The target is the bacterial toxin YoeB.

Target sequence: MMEIKELRDDLKLYLKKHNLLKKYNKAKGLFENNPLHPSLNTEILEPKHRLIYSFRIDIQYRAIFLYIDDNEIEIIAITNHYK

Starting nanobody, numbered sequentially along its chain: EVQLVESGGGLVQPGGSLRLSCAASGFTFKYLPLSWVRQAPGKGLEWVAVITPILDTTDYVDSVKGRFTISRDNAKKSLYLQMNSLRAEDTAVYYCARGLRVYEDGSVTVKVRGQGTLVTVSS

In silico complex, binder last:
């Protein structure tokens, strides 16, 4: 099972401000069960050898993540695709 | 406990081929990105190839593109590096690794690697 590390406080506040907490928690649950769940549209960012990834929170927002341990990832940013 | 064990190194002439193997244990092999890195005599660590099974994606350092192929077998928990058209500059100790980070200045760190397998390309 994959595990997403507890979010930094600034990321939690960002999700709250944009009304994304429920959507993030749903995406987190899908990711921890299956990182390749179709609704997540998990992607690797360029350049690929940097091993930085994203998954979809909703139509506008993606979580940017990297691996920190065997079965653990860390969210390092939330991005808005339409900006 | 995490273990990575490399094998398949040896002495080969320029233009020759070798296939490196890496046996993995002690972690969930299926989802984790894995890599080959190498260290030539007197030099720092260089990334060679990465594979991420989540997205079935590979990448290679420019100097080996078209000559080396990384692959994995999830059932055998094994990572491979097929090395063709070997050159003297490919001489190095090769490590199977996880937790690769490649920084903008080109420096490389890994969290876990094996003991390495020596590849010597010489006439």

All structures and effects on binding described here are predicted, and none has been measured.

The first variant carries Y31I, L55W, R101T and V102S. In the starting design, the initial reference, Y31 lies against target M2 and P35 and hydrogen-bonds through its backbone to Y67, while L55 covers target T42, E43 and I44. R101 contacts target L66 and Y67, and V102 target H49 and R50. Introducing these substitutions lowers the predicted affinity. No reliable pose emerges, so the loss cannot be traced to any one contact.

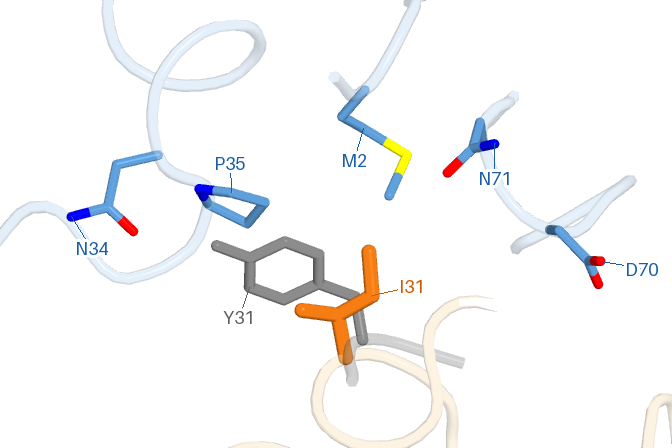
Y31I near target M2, P35 and D70, with the old side chain in gray, the new one in orange and target residues in blue. Only one of the repeated predictions is pictured each time, with dashes for its possible hydrogen bonds; the text counts only contacts that most of the models share.

Y31V, P33A and V50H alter the same tyrosine, a proline resting on target L51 and Y67, and a valine against target H49 and L51. Predicted binding deteriorates sharply versus the reference. The binder cannot be placed with confidence, which leaves the cause open.

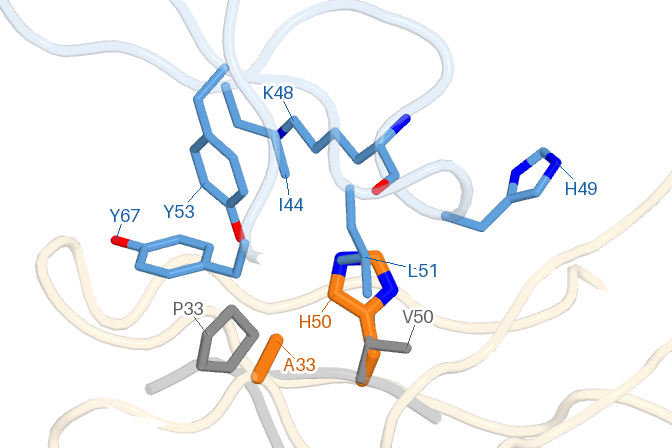
V50H and P33A beside target H49, L51, Y53 and Y67.

F27K replaces a CDR1 phenylalanine that only grazes target D70. The substitution largely spares the computed affinity and is not retained. The lysine finds no lasting partner, suggesting a peripheral position, although binder I54 gains contact with target T42.

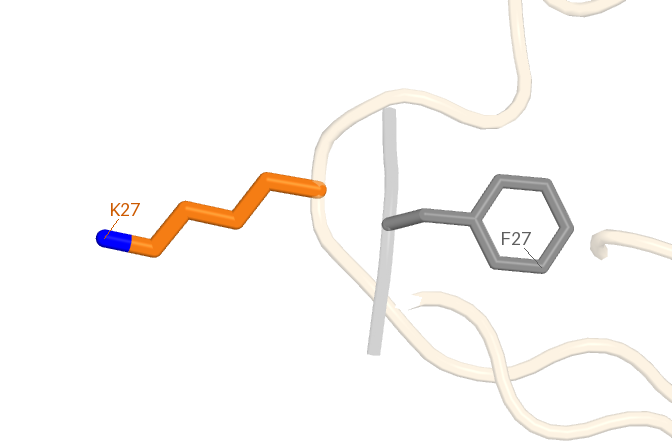
F27K, with the earlier binder superimposed on the new pose.

I54G removes a CDR2 side chain that sits against target L36 and Y67. On this prediction, binding would be little different, and the reference stands. Glycine merely brushes target L36, so the isoleucine's packing apparently contributes little.

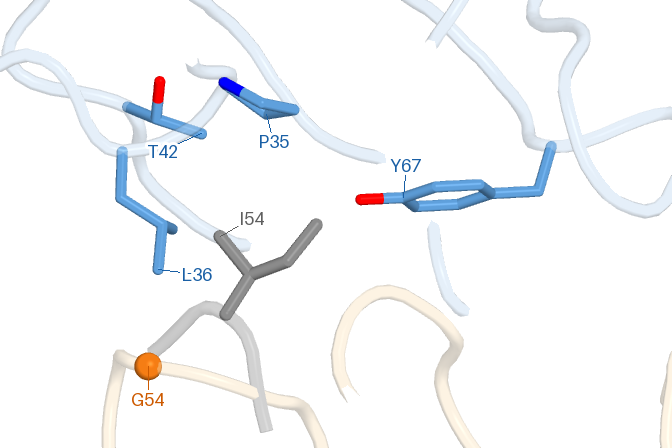
I54G with target P35, L36, T42 and Y67.

I54Y puts an aromatic ring in place of the same isoleucine, beside target L36 and Y67. The modelled interaction gains strength, and the variant becomes the reference. Tyrosine spreads across target P35, L36, T42, Y53 and Y67 and hydrogen-bonds to Y67. Binder Y31 and L100 pick up target L36 and L51 respectively, while V50 loses target H49. The ring probably fills a largely nonpolar patch that isoleucine underuses, with the hydroxyl adding a polar anchor.

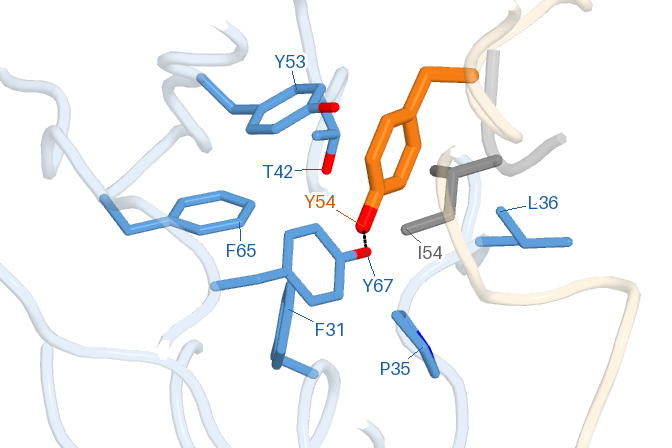
I54Y among target P35, L36, T42, Y53 and Y67.

V50S, T58D and R98A change a valine against target L51, a threonine skimming target K48 and an arginine in a salt bridge with target D70. With these in place, predicted binding falls steeply. No dependable pose is obtained, and the contributions of lost packing and altered charge cannot be separated.

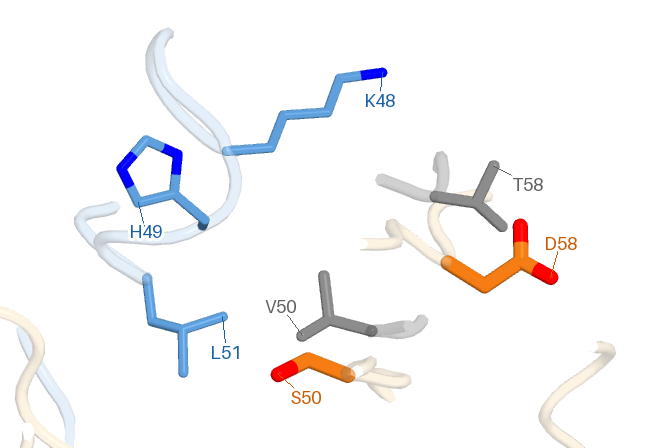
V50S and T58D near target K48, H49 and L51.

P33G, T52V and P53G are combined next. Binder P33 rests on target L51 and Y67, T52 meets target Y53, and P53 lightly touches target L36 and Y67. Introducing them greatly raises the predicted affinity, and all three enter the reference. V52 still meets target Y53, but the glycines make little or no contact and V50 leaves target L51. Binder Y31 trades target L36 for M2 and Y67, and its backbone hydrogen bond moves from target Y67 to D70. Removing the rigid prolines may let CDR1 and CDR2 settle more favorably, although no substitution is tested alone.

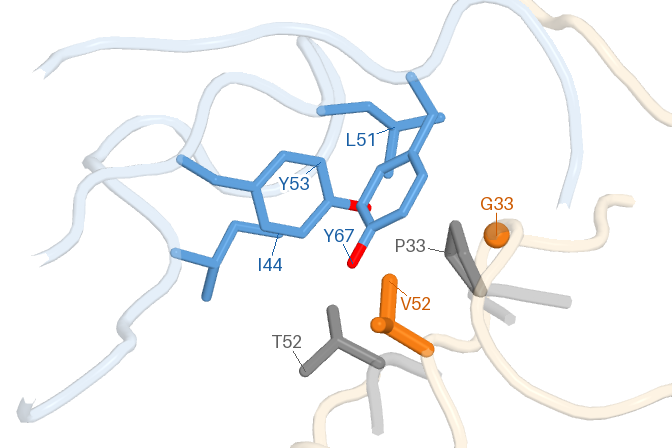
T52V and P33G with target I44, L51, Y53 and Y67.

T28R, Y54W and R98Y affect a threonine at the edge of target D70, the tyrosine lying on target L36 and Y67, and the arginine now paired with target D69. Together they compromise the computed affinity. R28 remains marginal, Y98 has no stable partner, and binder L55 loses target E43. W54 packs broadly but lacks the hydrogen bond to target Y67, which may account for part of the decline.

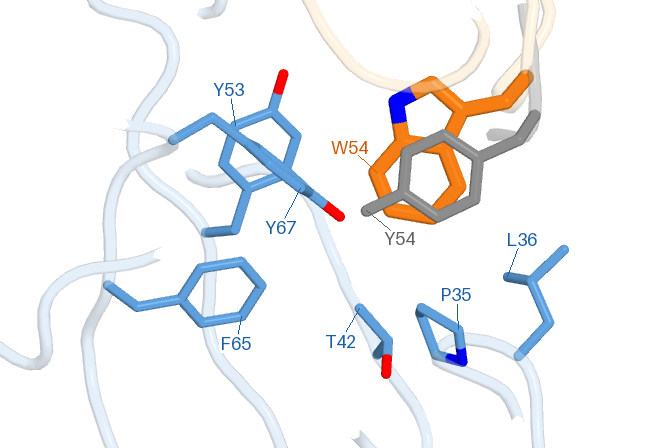
Y54W among target P35, L36, T42, Y53 and Y67.

Another variant brings together T57V, R98Q, E104Y and V110P. T57 lies against target I44 and K48, R98 and E104 form salt bridges with target D69 and R50 respectively, and V110 has no persistent contact. On this prediction, binding would be stronger, and all four are carried forward. V57 keeps the threonine's partners, while the other new residues do not steadily engage the target. Binder V50 gains target K48 and V102 packs against target R50, whereas D59 gives up its packing and hydrogen bonds with target H49 and approaches the like-charged E46. Valine may better suit target I44 and the aliphatic stem of K48, but the contacts do not clearly explain the gain.

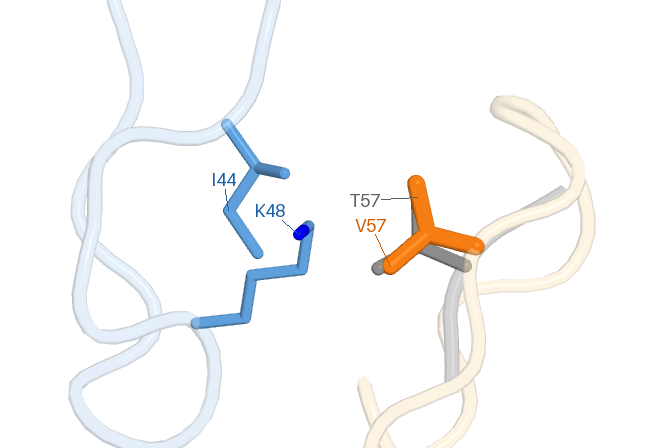
T57V beside target I44 and K48.

L34M exchanges a CDR1 residue with no regular target contact. The modelled interaction keeps about the strength of the reference, which is unchanged. Methionine likewise stays out of the interface, as might be expected of a conservative replacement.

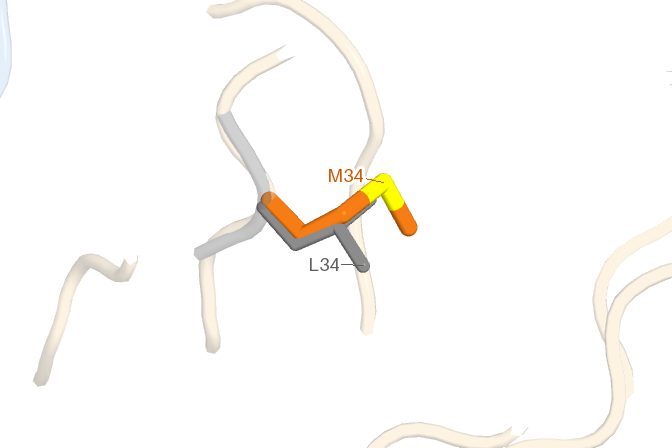
L34M in the binder.

T28K, D59R and L100Q replace a threonine hydrogen-bonded to target D70, the aspartate against target K48 and near E46, and a leucine grazing target H49, R50 and L51. With these in place, expected binding falls far below the reference. Arginine might seem a natural partner for target E46, but no trustworthy pose supports that pairing or explains the loss.

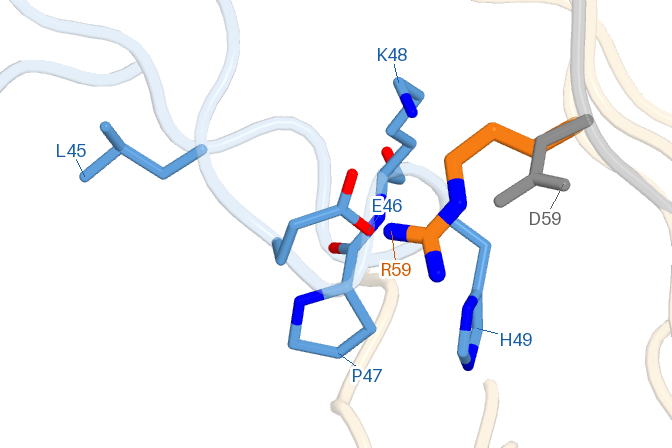
D59R superimposed on the earlier design's pose, near target E46, K48 and H49.

L32I, Y54A and D59W span CDR1 and CDR2. L32 lies along target Y67, D69 and D70, Y54 engages target L36 and Y67, and D59 leans on target K48. Introducing them lowers the predicted affinity severely, and the pose is uncertain. Losing the tyrosine plausibly contributes, given its earlier benefit alone, but the other substitutions may also matter.

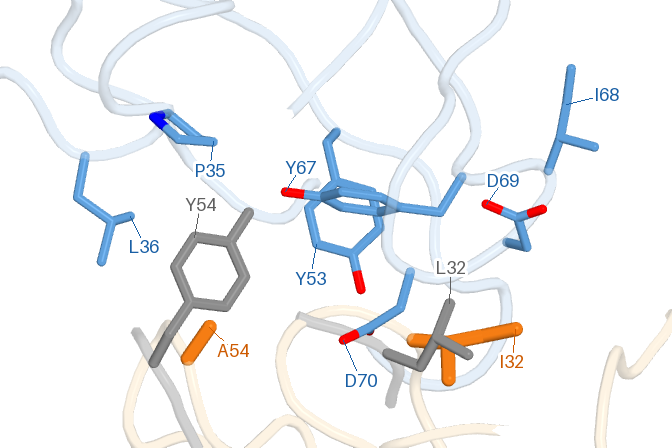
L32I and Y54A with target L36, Y67, D69 and D70.

F29I, V57L and D59N modify a residue in faint contact with target D70, the valine on target I44 and K48, and the aspartate beside target E46 and K48. Computed binding deteriorates greatly versus the reference. Without a reliable pose the cause is unclear, but removing the charge near target E46 is evidently not enough to make this combination favorable.

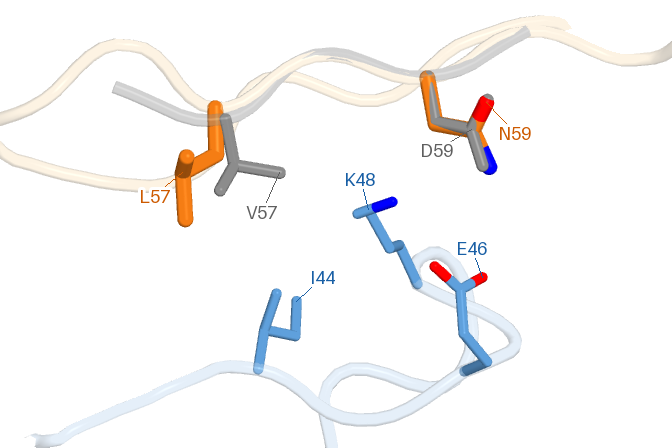
D59N and V57L superimposed on the earlier design's pose, with target I44, E46 and K48.

V102Q places a polar side chain where a CDR3 valine nestles against target H49 and R50. The substitution compromises the predicted affinity. Glutamine hydrogen-bonds to both residues but packs only against H49, and binder L55 gains target T42. The new bonds probably fail to repay the lost packing and the cost of desolvating and ordering a flexible amide.

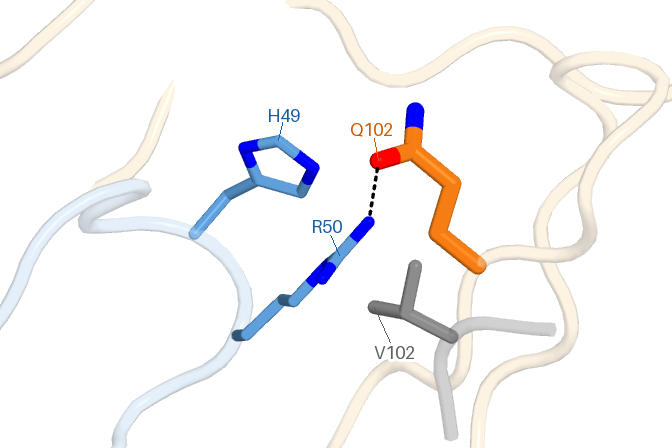
V102Q beside target H49 and R50.

L55I, D59E and L100V act where L55 meets target Y53, D59 meets target K48, and L100 skims target H49, R50 and L51. On this prediction, binding would be much weaker. I55 shifts to target I44, E59 stays on target K48, and V100 only brushes target L51. Binder V50 moves from target K48 to L51, while L32 and V52 lose their packing with target D70 and Y53 respectively. Small changes in shape thus appear to disturb the fit across several loops.

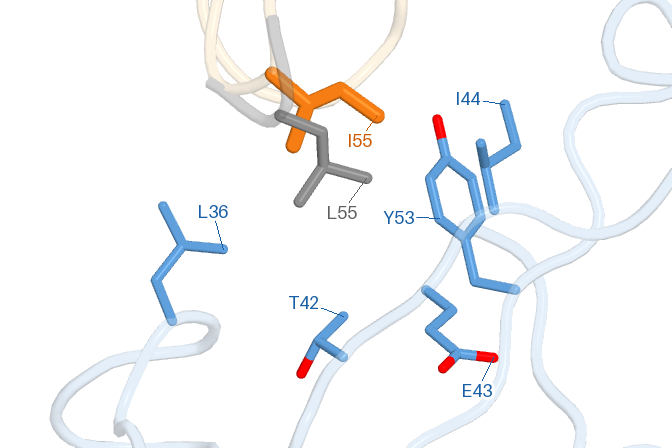
L55I near target T42, E43, I44 and Y53.

K30G, L32M and D59E involve a lysine just reaching target D70, the leucine along target Y67, D69 and D70, and the aspartate on target K48. The modelled interaction loses strength against the reference. The new residues preserve these contacts, and E59 avoids the close approach to target E46, but binder Y31 and V50 lose packing with target D70 and K48 respectively. These indirect losses may underlie the result.

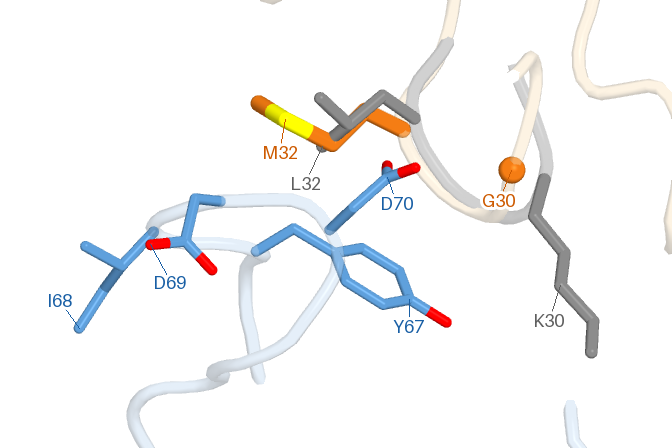
L32M and K30G with target Y67, I68, D69 and D70.

The best design overall carries P33G, T52V, P53G, I54Y, T57V, R98Q, E104Y and V110P. Its interface is confidently modelled, and it is predicted to bind far better than the starting nanobody.

Its sequence is: EVQLVESGGGLVQPGGSLRLSCAASGFTFKYLGLSWVRQAPGKGLEWVAVIVGYLDVTDYVDSVKGRFTISRDNAKKSLYLQMNSLRAEDTAVYYCAQGLRVYYDGSVTPKVRGQGTLVTVSS

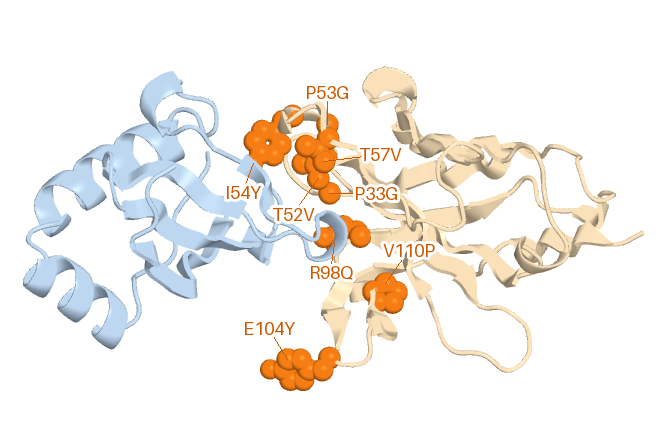
The final complex, with the target in pale blue, the binder in pale orange and side chains that differ from the start as orange spheres.

The predictions favor a binder that meets YoeB mainly through close packing, supported by selected hydrogen bonds. The clearest preferences, each tested alone, are tyrosine over isoleucine at binder position 54, against target L36 and Y67, and compact valine over glutamine at 102, against target H49 and R50. In CDR1, aromatic Y31 and aliphatic L32 cover target Y67 and D70, and their backbones join T28 in hydrogen-bonding to D70. Nonpolar W47, V50, V52, L55 and V57 line the surface formed by target I44, K48, H49 and Y53, while binder K111 bonds to the backbone of target I68. Glycines at binder positions 33 and 53 are favored together with V52, and the salt bridges from positions 98 and 104 appear dispensable.

The predictions argue against trading packing for polar contacts at binder position 102. More tentatively, because the evidence comes from combined substitutions, they disfavor aliphatic residues at 31, polar residues at 50, and replacement of L55 or D59. Every variant that changes D59 is predicted to bind less well, so aspartate remains the best-supported choice there despite the like charge of target E46.